# Antibody Fv variants against a Bacillaceae FeS cluster biogenesis domain-containing protein

Target sequence: MKLEISQEAAQWYKEELELQANQSLRLFVRYGGVGGLQPGFSLAVKPEQPKEPLTQTSKEEITFYIEEEDSWYFDGHDLTVKYDASLDEPSFDYNETA

Starting Fv, numbered sequentially along each chain: VH: EVQLVQSGGGLVKPGGSLRLSCAASGITISDYGMSWVRQAPGKGLEWVSVISVLGIKLYADSVKGRFTISRDNSKNTLYLQMNSLRAEDTAVYYCARVLLNETGTTSMDYWGQGTLVTVSS VL: DIQMTQSPSSLSASVGDRVTITCRASQSIENYLNWYQQKPGKAPKLLIYAASNLQSGVPSRFSGSGSETEFTLTISSLHPDDFATYYCQQTYNANSLTFGQGTKVEIK

In silico complex, binder last:
Amino acid sequence: MKLEISQEAAQWYKEELELQANQSLRLFVRYGGVGGLQPGFSLAVKPEQPKEPLTQTSKEEITFYIEEEDSWYFDGHDLTVKYDASLDEPSFDYNETA
Amino acid sequence: EVQLVQSGGGLVKPGGSLRLSCAASGITISDYGMSWVRQAPGKGLEWVSVISVLGIKLYADSVKGRFTISRDNSKNTLYLQMNSLRAEDTAVYYCARVLLNETGTTSMDYWGQGTLVTVSS
Amino acid sequence: DIQMTQSPSSLSASVGDRVTITCRASQSIENYLNWYQQKPGKAPKLLIYAASNLQSGVPSRFSGSGSETEFTLTISSLHPDDFATYYCQQTYNANSLTFGQGTKVEIK
Repeated sequence: MKLEISQEAAQWYKEELELQANQSLRLFVRYGGVGGLQPGFSLAVKPEQPKEPLTQTSKEEITFYIEEEDSWYFDGHDLTVKYDASLDEPSFDYNETA
Repeated sequence: EVQLVQSGGGLVKPGGSLRLSCAASGITISDYGMSWVRQAPGKGLEWVSVISVLGIKLYADSVKGRFTISRDNSKNTLYLQMNSLRAEDTAVYYCARVLLNETGTTSMDYWGQGTLVTVSS
Repeated sequence: DIQMTQSPSSLSASVGDRVTITCRASQSIENYLNWYQQKPGKAPKLLIYAASNLQSGVPSRFSGSGSETEFTLTISSLHPDDFATYYCQQTYNANSLTFGQGTKVEIK
């Protein structure tokens, strides 16, 4: 499973959450929401230090990561986090792993 | 009228196994998440396991590797297979439906009557 | 895990009293907070979902408020049927759907 994030999305999170350089932002699974990869579940974000990261990437001096305990959610997909300029918010693109 | 009717509890020795059943009527359980929640005597509620609409199974750390949640859609029945039972597994076990509300959040809105599991020498 | 702490652990009240129970999450859970009522020997009953939404069939004297980390269940005027134990629950972490330790409401 690969995690990618655009510079624009990373900058949005950094500003919106007032993140400091070298902080970590976890993408994690909540039981609820709409538009997620698995019906009834969705991704959310929170500042948190990694424990057992499945995958991570750094952008804008922030580490973005997914924990091993959330691997079940992605079920053979990679995640690309992009910025949606029309909605002024990040978006999550799920793509089957080649 | 939605009903969740539980069965399969009882007395079992440490290291033993037991299968709990939760038979549903008034709903089709394959359309919803379903959960097991337990309550030790005199204690609070403790989440045990959930099975999602698509069959994703999640477990509390205290039961991982020992308990298995499953369902038989043809019998409209939820199961909890409990292996390698310990004294601390002694509790009343409830099944519950997990509903995705219009708010986008989840809740447990229908519950079975509970069944007692006692793990004792 | 997200720790859910209820306050008080127990209280004594009279019929007609206003009762307030609080639930604190160890981190933000947005509005992913449910309240349940449980009487001795009975299954829990859902009262409030999404922090403030009253479940169908629940009397309007029950209400919920709060978001993020601090939540309150209020019974505006206590009835004899309301002597029970109350639990909050978060569903924000899909891997652990934790409950608070409970608040017992007893007759004074």

All structures and outcomes are computed predictions, with no experimental confirmation.

## Heavy-chain L54F and L58R

The heavy-chain L54F/L58R variant is predicted to bind far worse than the reference, the best design so far (here the starting Fv). In the reference's CDR-H2, Leu54 rests against target Pro39 and Leu58 against target Trp72. The variant has no reliable placement, so added bulk at 54 and added charge at 58 both remain possible causes.

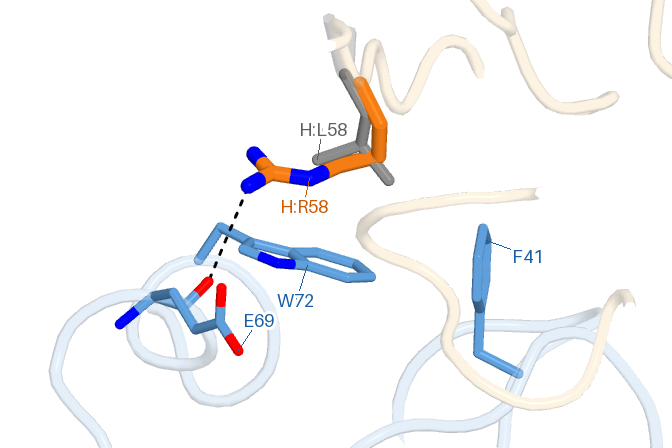
Heavy-chain L58R with target Phe41, Glu69 and Trp72, showing the old side chain in gray, the new one in orange and the target in blue. Dashes in these pictures mark polar contacts in a single prediction; the description keeps to bonds found in a majority of the models.

## Light-chain Y32Q

Light-chain Y32Q likely disfavors complex formation strongly. Tyr32 in CDR-L1 hydrogen-bonds to target Arg30 and lies against target Arg30, Tyr31 and Gly32. With glutamine, the complex cannot be modelled with confidence. Glutamine can still form hydrogen bonds, which suggests that the flat aromatic ring is what matters.

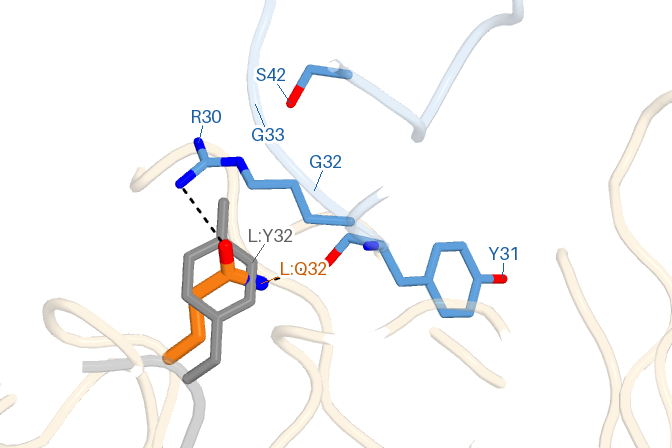
Light-chain Y32Q with target Arg30, Tyr31, Gly32, Gly33 and Ser42.

## Heavy-chain L58K and light-chain N93H

If heavy-chain L58K and light-chain N93H are applied, predicted binding falls sharply. Lysine places a charge where Leu58 meets target Trp72, while histidine replaces a CDR-L3 asparagine that only grazes target Val29. No dependable binding geometry emerges. Both charged replacements of Leu58 fare poorly, but neither is tested alone.

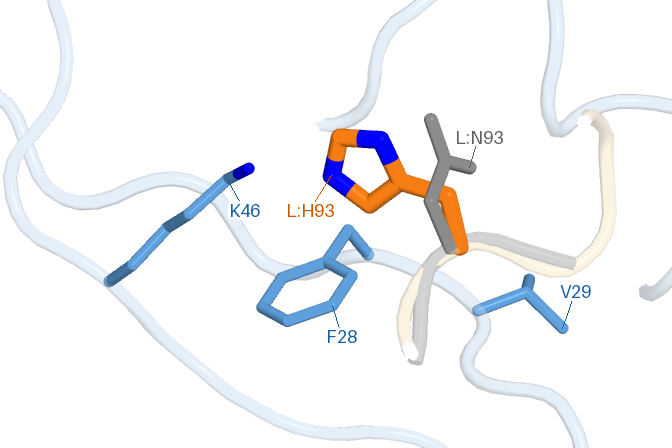
Light-chain N93H with target Phe28, Val29 and Lys46.

## Light-chain Y32M and N93A

Carrying light-chain Y32M and N93A, the Fv is expected to bind the target much less readily. Methionine is hydrophobic but lacks the ring that Tyr32 lays over target Arg30 to Gly32, and alanine trims the peripheral Asn93. The modelled arrangement is uncertain. The result fits an aromatic preference at 32, although N93A may contribute.

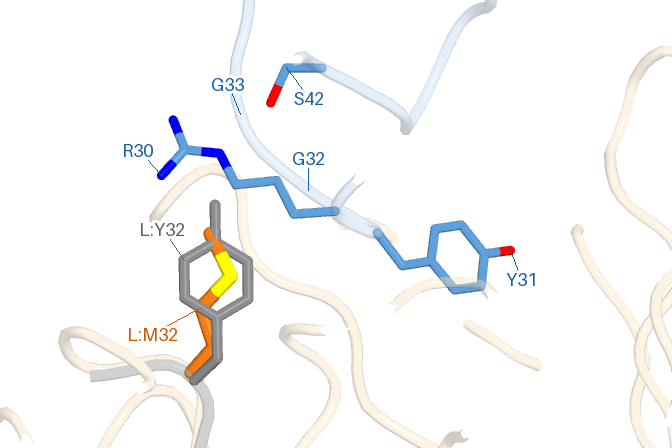
Light-chain Y32M with target Arg30, Tyr31, Gly32, Gly33 and Ser42.

## Heavy-chain G104P and light-chain N95H

Heavy-chain G104P with light-chain N95H gives a far worse predicted binder. Gly104 in CDR-H3 forms a backbone hydrogen bond with target Gly33, and Asn95 in CDR-L3 hydrogen-bonds to target Asp70 and Trp72. Proline restricts the backbone and lacks an amide hydrogen, while histidine changes the polar geometry. Either could disturb these bonds, but the variant's structure is too uncertain to tell.

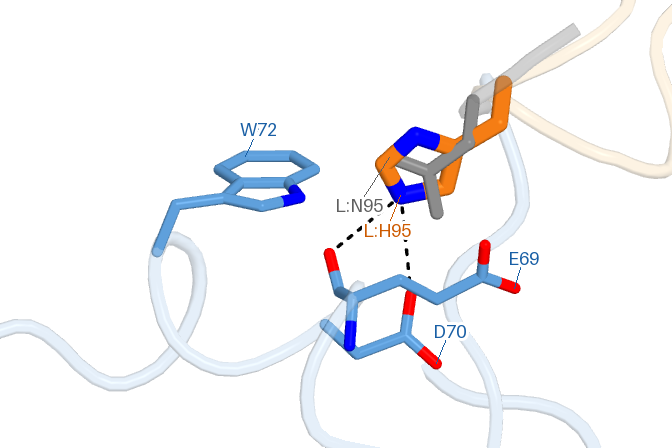
Light-chain N95H with target Glu69, Asp70 and Trp72.

## Heavy-chain I56V and light-chain Y92K

For the variant with heavy-chain I56V and light-chain Y92K, the modelled interface is far worse. Ile56 in CDR-H2 contacts target Gln38 and Trp72, and Tyr92 in CDR-L3 contacts target Phe28 and Arg30. Valine has less reach, and lysine trades a ring for a positive charge near that arginine. With no trustworthy placement, both explanations remain tentative.

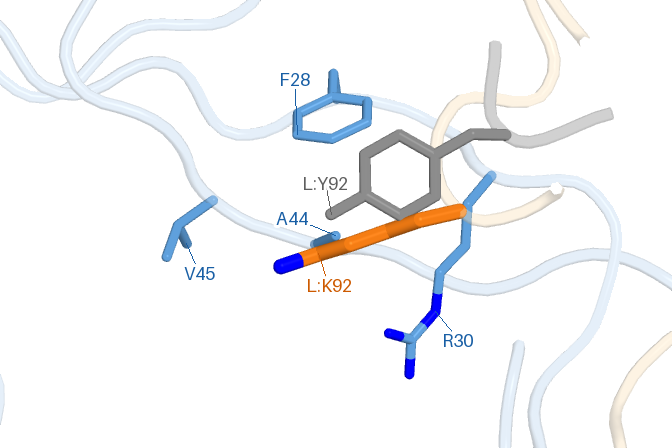
Light-chain Y92K with target Phe28, Arg30, Ala44 and Val45.

## Heavy-chain L54Q and light-chain Y32W

Heavy-chain L54Q with light-chain Y32W likely favors complex formation strongly, and this variant becomes the reference. Gln54 keeps the contact with target Pro39. Trp32 loses tyrosine's hydrogen bond to target Arg30 but still covers target Arg30, Tyr31 and Gly32, a stretch that may suit the broader indole ring. Heavy-chain Ile56 and Leu58 also gain contact with target Phe41. The improvement cannot be assigned to either mutation alone.

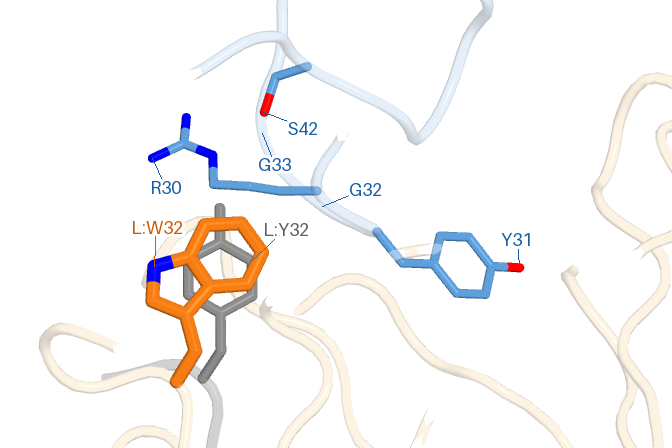
Light-chain Y32W with target Arg30, Tyr31, Gly32, Gly33 and Ser42.

## Heavy-chain Q54F

If heavy-chain Q54F is applied to the new reference, predicted binding goes down. Phenylalanine sits against target Pro39 just as glutamine does, so the contacts do not explain the decline. Aromatic rings often stack well on proline, but this loop position may accommodate bulk poorly.

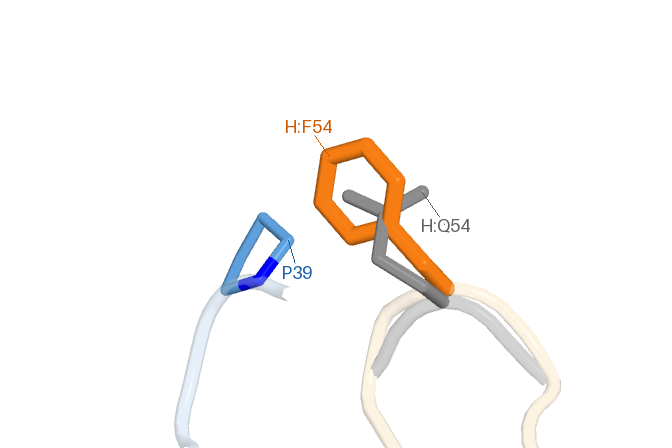
Heavy-chain Q54F with target Pro39.

## Heavy-chain G104K and T106L

With heavy-chain G104K and T106L, the Fv is expected to bind much less readily. In the reference's CDR-H3, Gly104 bonds to the backbone of target Gly33, while Thr106 touches target Tyr31 and hydrogen-bonds to its backbone. Leucine has no hydroxyl, and lysine adds a long, charged side chain. Either change may be responsible, and the model settles on no credible complex.

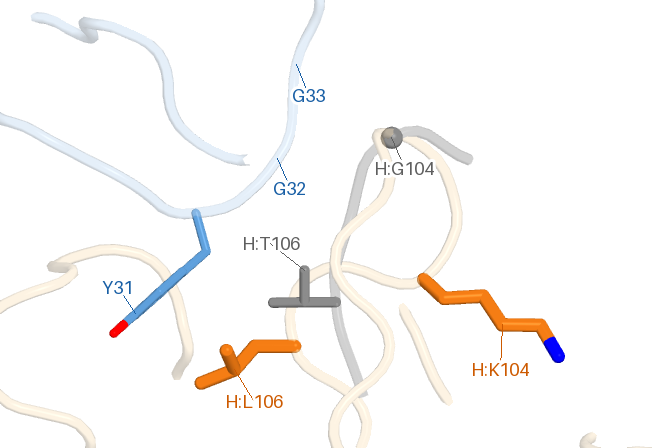
Heavy-chain T106L and G104K with target Tyr31, Gly32 and Gly33.

## Heavy-chain L100V and light-chain T91A

Heavy-chain L100V with light-chain T91A yields a much poorer predicted binder. Leu100 in CDR-H3 rests on target Gly32, whereas the shorter valine only brushes target Tyr31 and Gly32. In CDR-L3, Ala91 loses the backbone hydrogen bond that Thr91 makes with target Tyr31, and light-chain Leu97 also loses contact with that tyrosine. Together, the smaller side chains appear to loosen the fit around it.

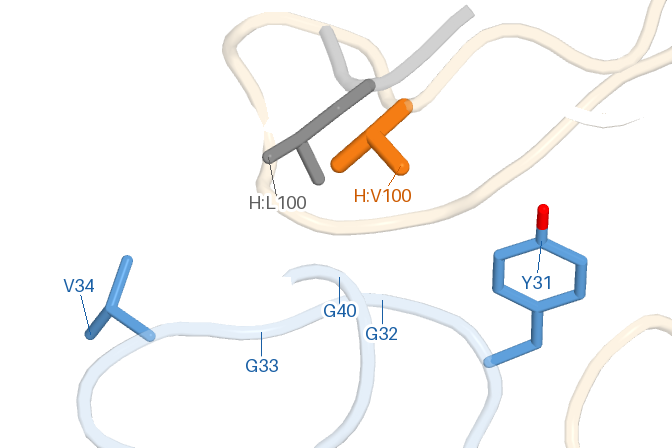
Heavy-chain L100V with target Tyr31, Gly32, Gly33, Val34 and Gly40.

## Heavy-chain I56M and G104V

The heavy-chain I56M/G104V variant has a far weaker predicted interface. Ile56 touches target Gln38, Phe41 and Trp72, but methionine retains only Trp72. Val104 keeps the backbone bond to target Gly33 and adds contact with target Gly33 and Val34. Lost packing at 56 is a plausible cause, although valine might also strain a loop position that held glycine.

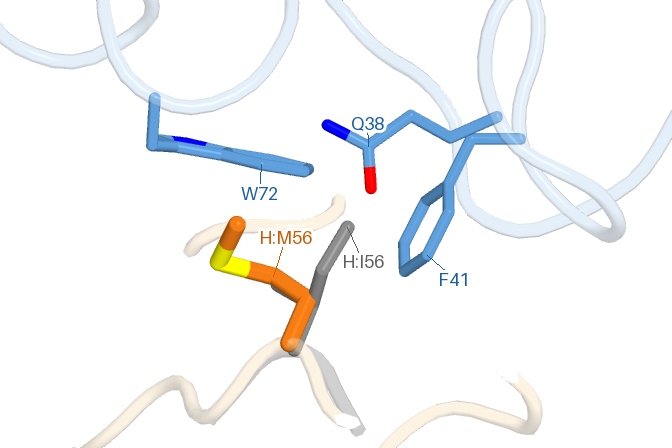
Heavy-chain I56M with target Gln38, Phe41 and Trp72.

## Light-chain W32Y and L97F

Light-chain W32Y with L97F likely hinders complex formation severely. The reversion puts a smaller ring over target Arg30 to Gly32, and phenylalanine enlarges the CDR-L3 residue that meets target Tyr31. The variant cannot be positioned reliably. Crowding at 97 is possible, so the result does not isolate the value of Trp32.

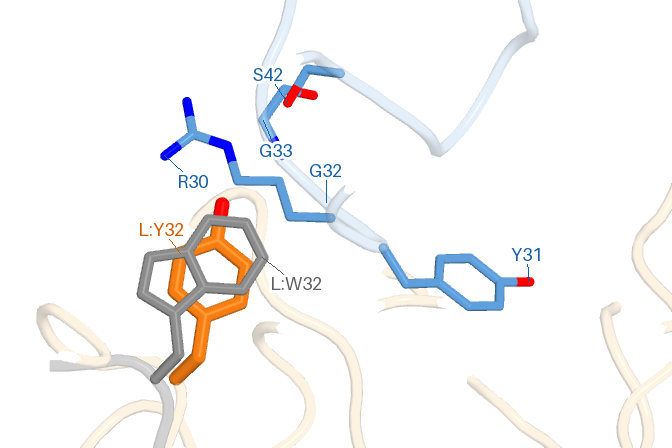
Light-chain W32Y with target Arg30, Tyr31, Gly32, Gly33 and Ser42.

## Heavy-chain Q54G

If heavy-chain Q54G is applied, predicted binding goes up, and this variant becomes the reference. Gly54 makes only marginal contact with target Pro39, but neighboring heavy-chain Val53 now lies against the proline, while Ile56 loses contact with target Gln38. Removing the side chain may let CDR-H2 settle differently, consistent with the decline for bulky phenylalanine.

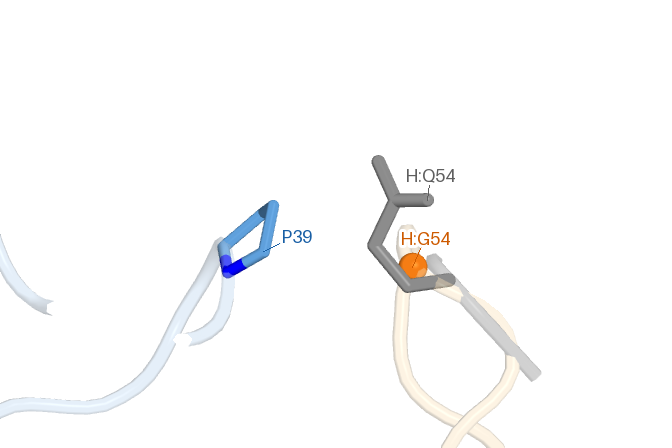
Heavy-chain Q54G with target Pro39.

## Light-chain A94E

Bearing light-chain A94E, the Fv is predicted to bind far less readily. Ala94 in CDR-L3 forms a backbone hydrogen bond with target Val29 and nestles among target Val29, Arg30, Tyr31, Phe41 and Trp72. No well-defined complex is obtained with glutamate, which is probably too large and too charged for this mostly nonpolar pocket near target Glu69 and Asp70.

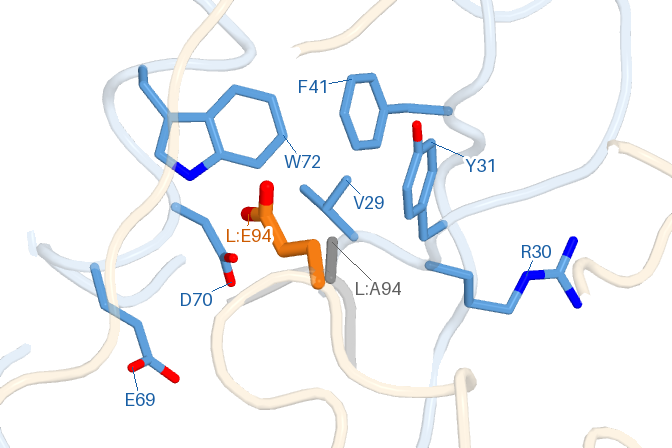
Light-chain A94E, laid onto the earlier design's pose, with target Val29, Arg30, Tyr31, Phe41, Glu69, Asp70 and Trp72.

## Heavy-chain V98A and light-chain Y92F

Heavy-chain V98A with light-chain Y92F makes a worse predicted binder. Ala98 in CDR-H3 still touches target Tyr31, and Phe92 still meets target Phe28 and Arg30. The unchanged partners leave the decline unexplained, though reduced nonpolar surface at 98 or the missing hydroxyl at 92 could matter.

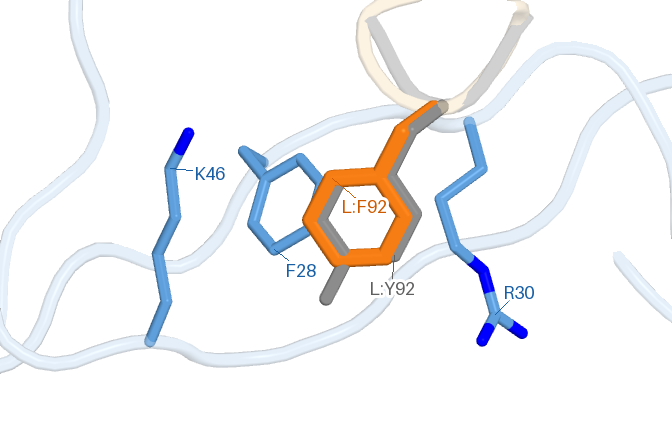
Light-chain Y92F with target Phe28, Arg30 and Lys46.

## Final design and target preferences

The best design carries heavy-chain L54G, reached through glutamine, and light-chain Y32W. Its interface is modelled with confidence, and it is predicted to bind far better than the starting Fv.

Final sequence: VH: EVQLVQSGGGLVKPGGSLRLSCAASGITISDYGMSWVRQAPGKGLEWVSVISVGGIKLYADSVKGRFTISRDNSKNTLYLQMNSLRAEDTAVYYCARVLLNETGTTSMDYWGQGTLVTVSS VL: DIQMTQSPSSLSASVGDRVTITCRASQSIENWLNWYQQKPGKAPKLLIYAASNLQSGVPSRFSGSGSETEFTLTISSLHPDDFATYYCQQTYNANSLTFGQGTKVEIK

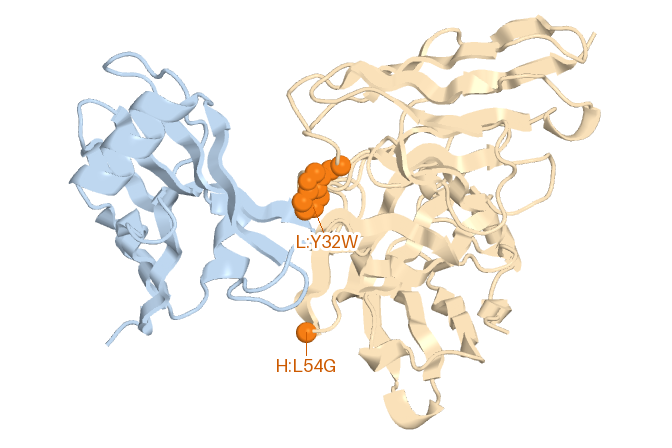
The final complex, with the target in pale blue, the binder in pale orange and side chains that differ from the start as orange spheres.

The modelled interface centers on target Val29 to Gly33. Here the predictions favor an aromatic residue at light-chain 32, with tryptophan in the best design, and a small alanine at light-chain 94. Target Tyr31 is surrounded by heavy-chain Val50, Val98 and Thr106 and light-chain Leu97, and heavy-chain Leu100 covers target Gly32. Light-chain Thr91 and Ala94 and heavy-chain Gly104 and Thr106 hydrogen-bond to the backbone of this stretch.

Target Phe41 and Trp72 appear to suit branched nonpolar side chains at heavy-chain 56 and 58. Near target Pro39, glycine is preferred at heavy-chain 54, with Val53 supplying the contact. On the light chain, Tyr92 covers target Phe28 and Arg30, Glu30 forms a salt bridge with target Arg30, Gln27 hydrogen-bonds to target Lys46, and Asn95 to target Asp70 and Trp72.

Single mutations argue against glutamine at light-chain 32, glutamate at light-chain 94 and phenylalanine at heavy-chain 54. Less certainly, because they rest on paired mutations, the predictions also favor keeping heavy-chain Gly104, avoiding positive charge at heavy-chain 58 and light-chain 92, and preserving the size of the side chains around target Tyr31.